Mutational analysis of a minibinder against RsmD

The target was the 16S rRNA (guanine(966)-N(2))-methyltransferase RsmD from Candidatus Pelagibacterales.

Target sequence: MKISGGLLKGKKLFFLKSQNTRPLKNIVKEGIFNVIKHSSLIDVNVKNSKILDLYSGMGTFGIECLSHQAKEVIFVEKDNLAIKYLKNNLELLKISNKIKLFEQEIDFFLKTTKEKEFNIIFLDPPFKDQIYLEHIKTIKKKGIFTNKNLFIIHRENFHENLESIINIDIVKKYGRSRIIFGHV

Starting binder sequence: QPVDEAALRRLLERLLAGDASDREMARFFRRQGLSDDEVEQLREALKYMVKNGVSLSELMQMAVGYIEDDDDDDDDDDDDDDDDDDDYRRR

Modelled complex:
Amino acid sequence: MKISGGLLKGKKLFFLKSQNTRPLKNIVKEGIFNVIKHSSLIDVNVKNSKILDLYSGMGTFGIECLSHQAKEVIFVEKDNLAIKYLKNNLELLKISNKIKLFEQEIDFFLKTTKEKEFNIIFLDPPFKDQIYLEHIKTIKKKGIFTNKNLFIIHRENFHENLESIINIDIVKKYGRSRIIFGHV
Amino acid sequence: QPVDEAALRRLLERLLAGDASDREMARFFRRQGLSDDEVEQLREALKYMVKNGVSLSELMQMAVGYIEDDDDDDDDDDDDDDDDDDDYRRR
């Protein structure tokens, strides 16, 4: 697993590969950043942005954002082993001063956070997880995003009622993966 | 390059017991084909993980994943990309 672009391009990461945790594939990660950089339908830049990385896992999306000069990344992750990998990678890359890590369940983070003004919100829930829709509804209620905002959601199926919750701008397919780009 | 997992397991068992030296680990990892930078990074990561109380199986996952990481995680672990109607766009 390597950082695919930006200032840290080519740096090797420690990653967790298990039946319960799947890292974001490089082709999917590269595809996401290509869409943000090149699509006329996306009006948000990674550079100087505040990023919310929900379901952070090892933080590969958020770390890539920092390589592309994001201002700050907020990671939310509850799994102890994933947190250890994330902290190790942040230390290896010497970027710990541009992040906050909330070792919490997402519901608790969303209820209690004072963080606001997110430009980009990334959700990579397990493919069985349907509760992420409620997380998006809570984010909308709290209004913790900028006027021009971007939600990026990684799924394997596209049969969920997401269109009633956010304005979908782009859907990209990478094998079985679907990446949904939208805004509120 | 495939890792000698039995030998790696024995090394990591010794690391957990406090009986593995830096020199011993470096020698082993160089034989697995790691560069000097990668050897140093893996040694430090393993020490960090031991300090944080991870299990032998978790150490094995980290080490094997790092040693065998040659960008093959982009392989097609599924060949059903026939459904490539990916031109759906926001209306």

All structures and binding outcomes described here were computed, and none was measured experimentally.

1. For p.Tyr88Ala, the prediction was no difference from the starting design, which remained the template, the best binder so far. Although the binder settled differently, neither side chain at this loop position held a lasting contact with the target, so the aromatic ring appeared dispensable.

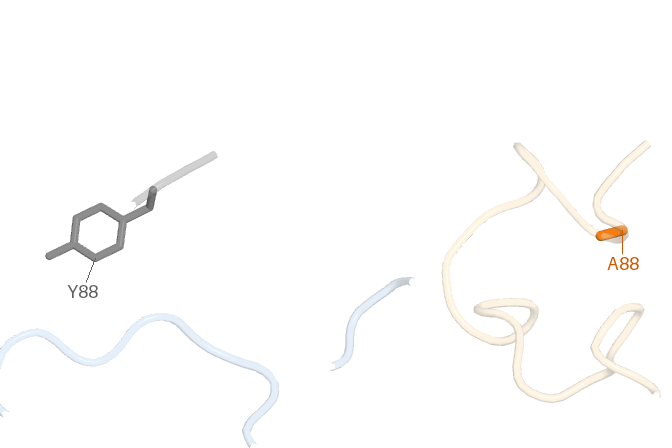
The site of p.Tyr88Ala, with the old binder overlaid on the new pose and no target residue close enough to draw; close-ups show old side chains in gray, new ones in orange and target residues in blue. Each close-up shows one of several predicted models, with close polar atoms joined by dashes; some don't hold up in repeat predictions, and the text doesn't count them.

2. The predicted binding outcome for p.Tyr48Phe was a gain, and the variant became the template. In helix 3, tyrosine had rested against target Lys87 and Asn88; phenylalanine kept these partners and also reached Lys84. The binder moved, and its Met62 lost a backbone hydrogen bond to target Tyr85. Removing the hydroxyl may have let the ring sit more comfortably along the nonpolar stems of the lysines.

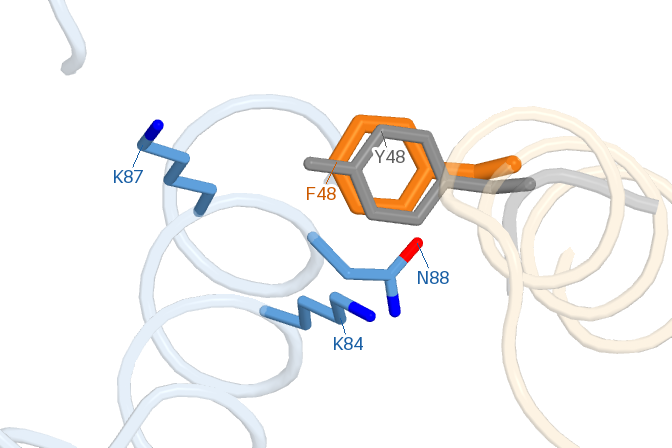
The p.Tyr48Phe site with target Lys84, Lys87 and Asn88.

3. After p.Asp69Ala, the modeled interface was plausibly less stable, and the template was kept. This loop aspartate had hydrogen-bonded to the backbone of target Met1 and lain against Lys12 and Phe15, whereas alanine only grazed Met1 and Lys12. A methyl group cannot accept a hydrogen bond and covers less surface, which probably explained the loss.

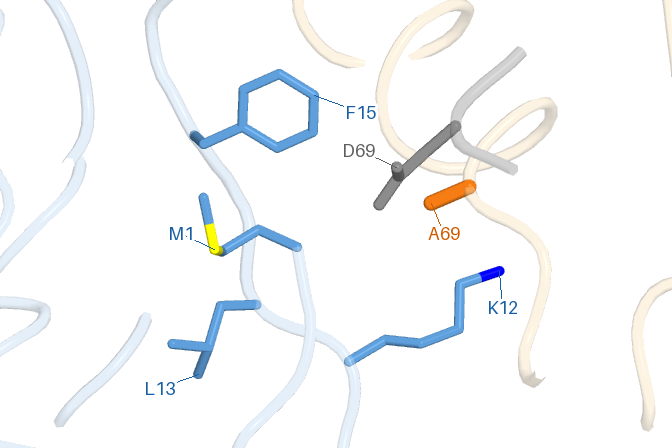
The p.Asp69Ala site with target Met1, Lys12, Leu13 and Phe15.

4. When p.Asp74Gly was modeled, the complex was essentially unaffected, and the template stood. In the starting design, this helix 5 aspartate had hydrogen-bonded to the backbone of target Asn26 and Ile27. In the template, however, it was already disengaged, as was the glycine that replaced it.

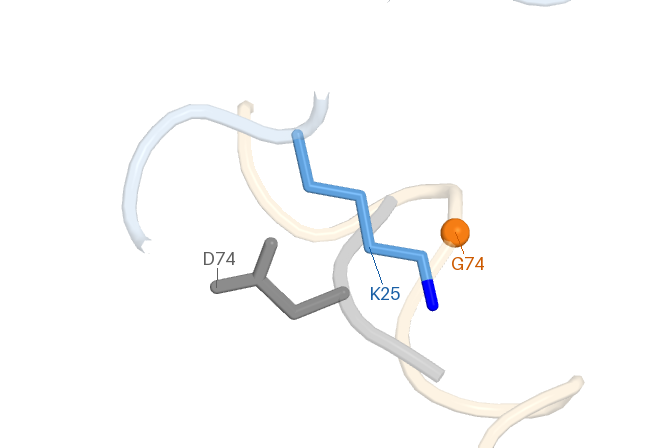
The p.Asp74Gly site near target Lys25, with the old binder overlaid on the new pose.

5. Against the template, p.Gln41Tyr/p.Asp74Ser was predicted to bind more weakly and was discarded. Gln41 in helix 3 had touched target Phe14 and Leu92, but tyrosine kept only Phe14; position 74 remained unengaged. Binder Asn52 also lost its packing and backbone hydrogen bond with target Lys84, and binder Gln61 its hydrogen bond to the target Lys17 backbone. A poor fit of the bulky ring was a plausible cause, though neither mutation was tested alone.

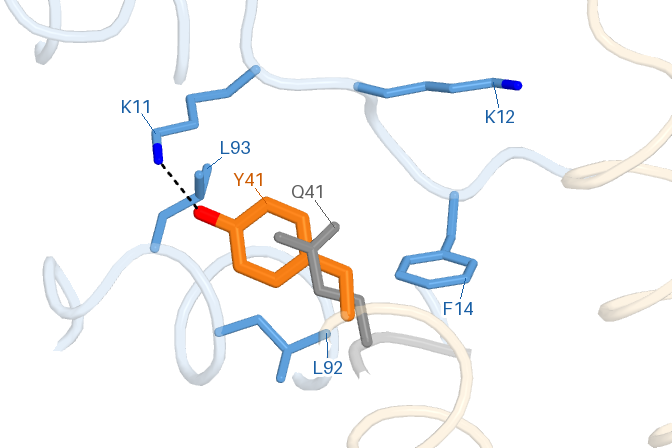
The p.Gln41Tyr site with target Lys11, Lys12, Phe14, Leu92 and Leu93.

6. For p.Asp83Ser, the prediction was no difference, leaving the template in place. The loop aspartate had only brushed target Lys173, and serine made no persistent contact. Opposite charges in such loose proximity seemed to contribute little.

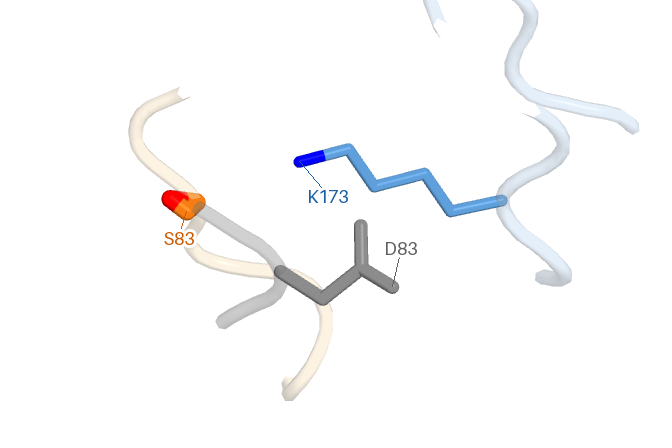
The p.Asp83Ser site near target Lys173, with the old binder overlaid on the new pose.

7. The computed outcome for p.Ala45Ser was a gain in binding, and the mutation was carried forward. Serine preserved alanine's contact from helix 3 to target Phe14 and added a hydrogen bond to target Asn88. The site apparently suited a side chain small enough to fit beside the ring yet able to pair with the neighboring amide.

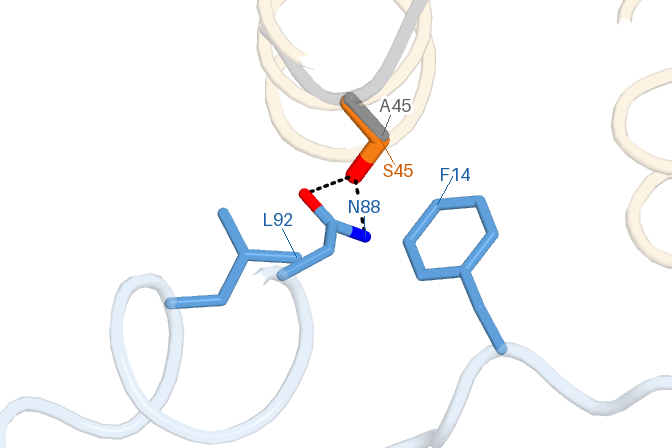
The p.Ala45Ser site with target Phe14, Asn88 and Leu92.

8. With p.Asn52Glu/p.Val54Leu, the predicted interface was plausibly more stable, and both mutations entered the template. Glu52 in helix 3 retained asparagine's packing and backbone hydrogen bond with target Lys84. In the adjoining loop, leucine exchanged valine's contact with Lys84 for one with target Leu81, a natural hydrophobic pairing. As the binder repositioned, its Glu38 came to lie against target Lys12 and its Met49 against target Asn88, while its Glu58 left Leu81. The benefit could not be assigned to either mutation individually.

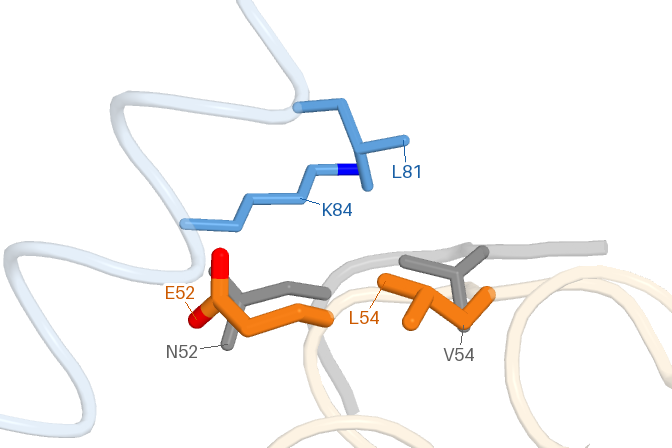
The p.Asn52Glu/p.Val54Leu sites with target Leu81 and Lys84.

9. Modeling p.Asp87Pro left the complex about as stable as before, and it was not adopted. The binder shifted, and proline met target Phe158 from a loop position where aspartate had lacked a partner. Proline often sits well against aromatic rings, but this contact brought no evident benefit.

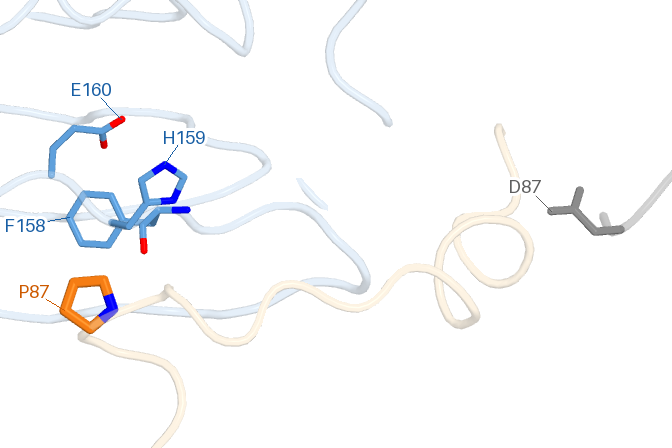
The p.Asp87Pro site with target Phe158, His159 and Glu160, the old binder overlaid on the new pose.

10. Relative to the template, p.Phe48Leu/p.Met62Trp was predicted to bind far more weakly and was rejected. Leu48 lost phenylalanine's contact with target Lys87 and scarcely reached Asn88. In helix 4, Trp62 kept methionine's partners, target Phe14 and Tyr85, and extended to Asn88. In the altered pose, binder Asp37 gained a salt bridge to target Lys11, but binder Glu38 lost its bridge to Lys12, and binder Met49 parted from target Lys84 and Tyr85. The smaller leucine, crowding by the rigid indole, or both could have been responsible.

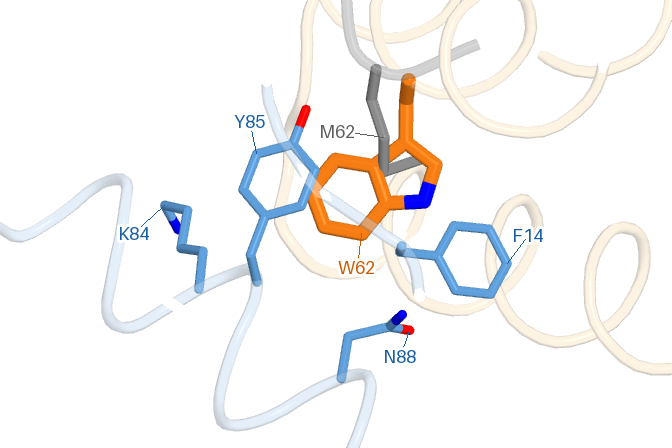
The p.Met62Trp site with target Phe14, Lys84, Tyr85 and Asn88.

11. For p.Pro2Asn/p.Glu40Val, the prediction was no difference, and the template was retained. Neither position 2, in the N-terminal loop, nor position 40 engaged the target before or after. Thus even helix 3 had a position that tolerated very different chemistry.

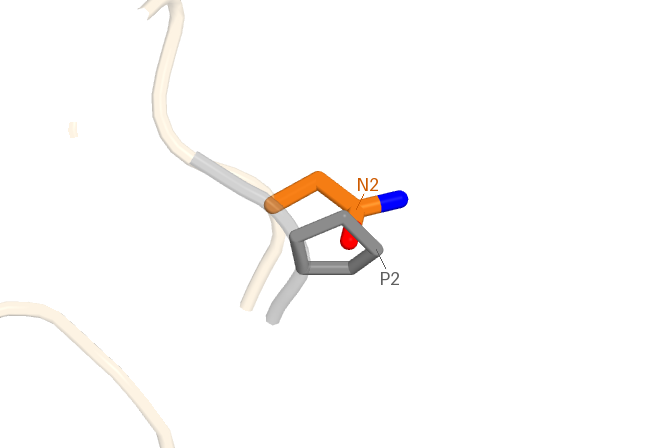
The p.Pro2Asn/p.Glu40Val mutations, with no target residue close enough to draw.

12. The predicted binding outcome for p.Glu52Ile was a loss, so glutamate stayed. Isoleucine still lay against target Lys84, but the backbone hydrogen bond disappeared as the binder moved. New contacts from binder Phe48 to target Glu91, and a salt bridge from binder Asp77 to target Lys25, did not compensate. Since both asparagine and glutamate had supported the backbone bond, the β-branched, nonpolar side chain may have disturbed its geometry indirectly.

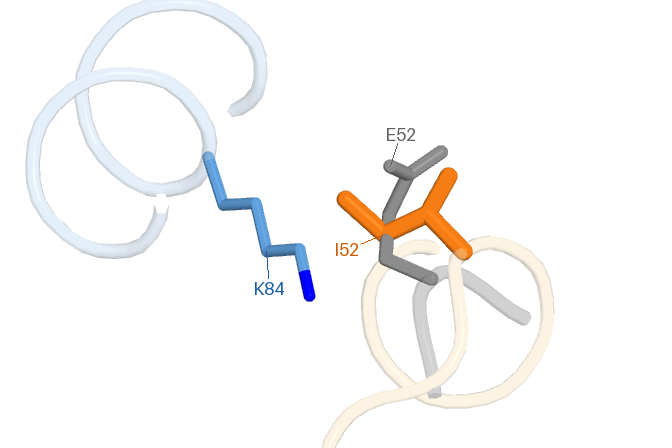
The p.Glu52Ile site with target Lys84.

13. After p.Tyr88Glu, the modeled interface was plausibly as stable as before, and the template was unchanged. Like tyrosine and alanine, glutamate found no lasting partner at this loop position. The binder rearranged and its Asp75 formed a salt bridge with target Lys25, without apparent advantage.

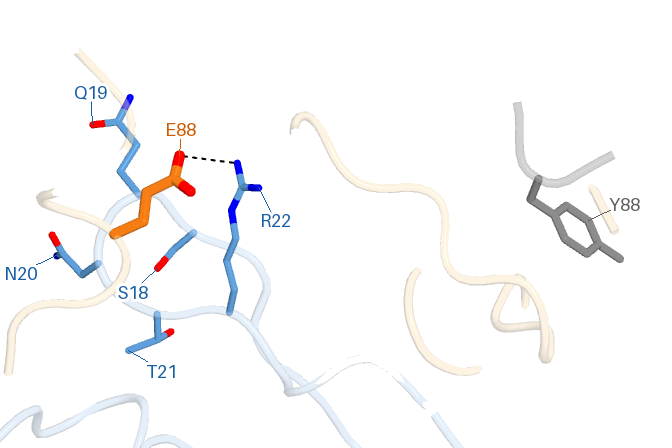
The p.Tyr88Glu site near target Ser18, Gln19, Asn20, Thr21 and Arg22, with the old binder overlaid on the new pose.

14. When p.Leu34Ile/p.Gln61Tyr was modeled, the stability of the complex hardly changed, and neither mutation was kept. Loop position 34 gave up a marginal contact with target Lys12. In helix 4, where Gln61 had only skimmed target Leu16 and Lys17, tyrosine rested on Leu16 and hydrogen-bonded to the Lys17 backbone. Binder Asp71, however, lost its packing and salt bridge with target Lys2, so gains and losses may have canceled.

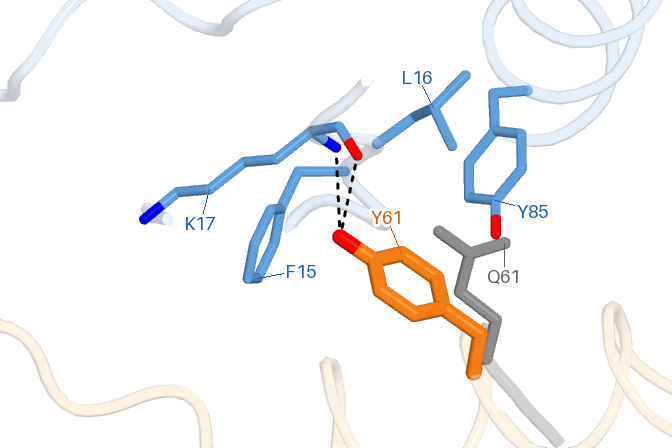
The p.Gln61Tyr site with target Phe15, Leu16, Lys17 and Tyr85.

15. In predicted binding, p.Arg89Ile was equivalent to the template, which was retained. Neither residue at this loop position near the binder's C-terminus engaged the target, so the positive charge seemed unimportant.

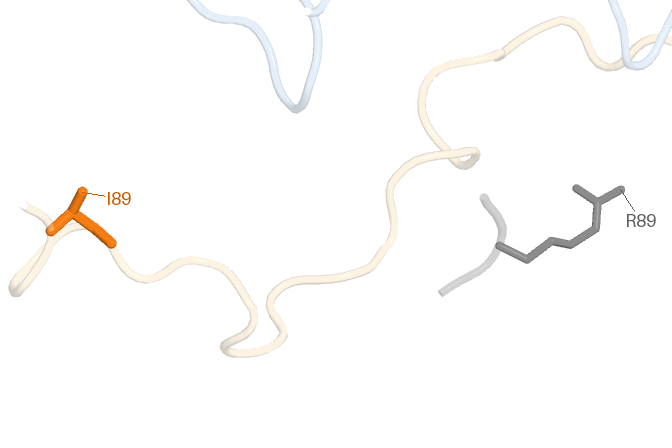
The p.Arg89Ile site, with the old binder overlaid on the new pose and no target residue close enough to draw.

16. For p.Asp84Gly, the prediction was again no difference, and the template stood. Neither aspartate nor glycine held the target from this loop, suggesting that the binder's acidic tail could spare this charge.

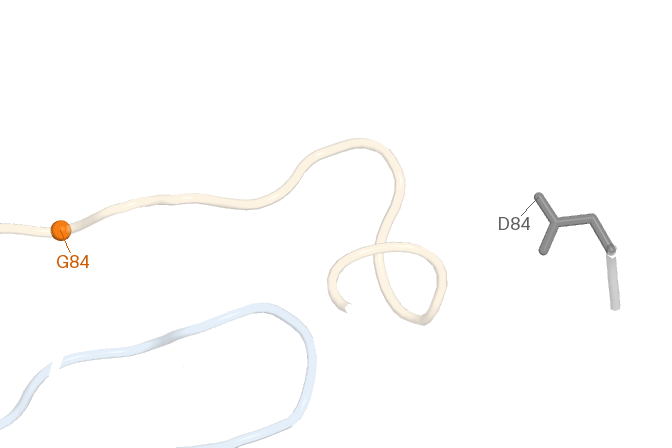
The p.Asp84Gly site, with the old binder overlaid on the new pose and no target residue close enough to draw.

17. The computed outcome for p.Met49Asn was a large loss of binding, and methionine was kept. From helix 3, it had spanned target Lys84, Tyr85 and Asn88; asparagine offered only a hydrogen bond to Asn88. The binder moved, its Phe48 trading target Lys87 for Glu91 and its Glu52 losing both packing and backbone bonding with target Lys84. Binder Glu58 gained a salt bridge to that lysine, but polar contacts apparently could not replace a long, flexible, nonpolar side chain here.

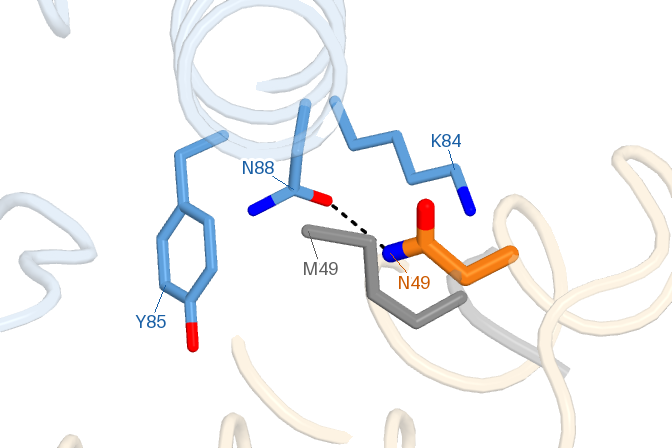
The p.Met49Asn site with target Lys84, Tyr85 and Asn88.

18. With p.Asp78Ala, the predicted interface was plausibly as stable as before, and the mutation was not adopted. The helix 5 aspartate had been unengaged, and alanine came just within reach of target Gly175. Binder Asp74 gained a hydrogen bond to target Asn26, with no discernible benefit.

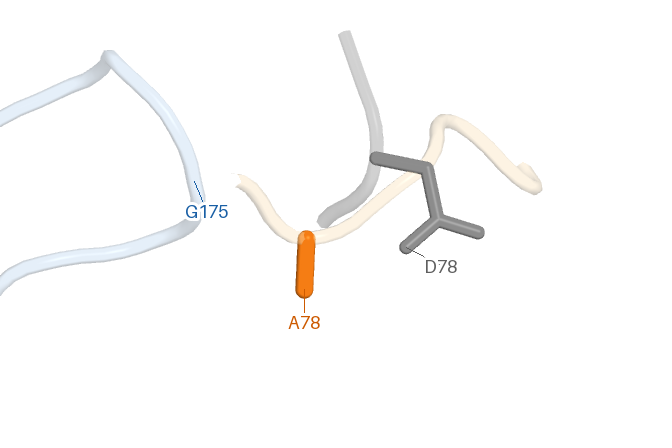
The p.Asp78Ala site with target Gly175.

The best design overall was therefore the template from step 8, carrying p.Ala45Ser/p.Tyr48Phe/p.Asn52Glu/p.Val54Leu. Its interface was modeled with confidence, and it was predicted to bind far better than the starting design.

Final binder sequence: QPVDEAALRRLLERLLAGDASDREMARFFRRQGLSDDEVEQLRESLKFMVKEGLSLSELMQMAVGYIEDDDDDDDDDDDDDDDDDDDYRRR

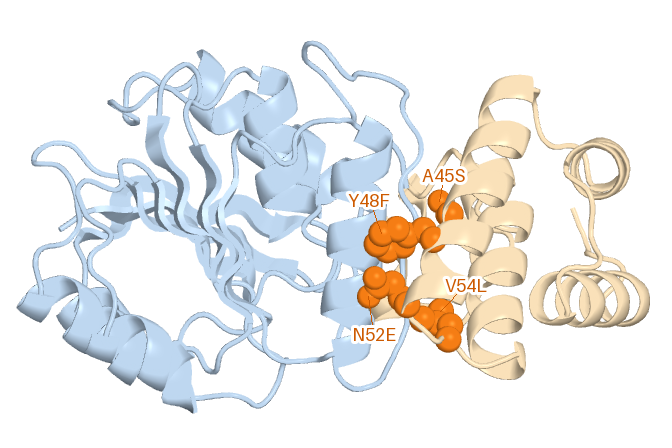
The whole final complex, with the target in pale blue, the binder in pale orange and the side chains differing from the start as orange spheres.

Taken together, the predictions favored a binder that covered target Phe14 and the helical surface from Leu81 to Asn88 with closely fitted side chains. Binder Leu42, Met62 and Tyr66 surrounded Phe14, with Met62 also reaching target Tyr85. Within this patch, the models preferred a small hydrogen-bonding residue at binder position 45, an aromatic ring without a hydroxyl at 48, and a long nonpolar side chain at 49. Glutamate at 52 and leucine at 54, facing target Lys84 and Leu81 respectively, were favored as a pair.

Acidic residues complemented the target's lysine-rich N-terminal region. Binder Glu38 and Asp71 formed salt bridges with target Lys12 and Lys2, and Asp69 bonded to the target Met1 backbone, although of these only Asp69 was tested directly. Binder Asp80, also untested, contacted target Gly175 and Arg176, while the tail positions sampled from 74 onward appeared largely indifferent to substitution.

The predictions argued against alanine at binder position 69, isoleucine at 52 and especially a short polar residue at 49. Bulky aromatics at 41 or 62 and leucine at 48 also warranted caution, though each was seen only in a double mutant. Added polar contacts were favored when they preserved the packing around target Phe14, Lys84 and Tyr85, and did not make up for disrupting it.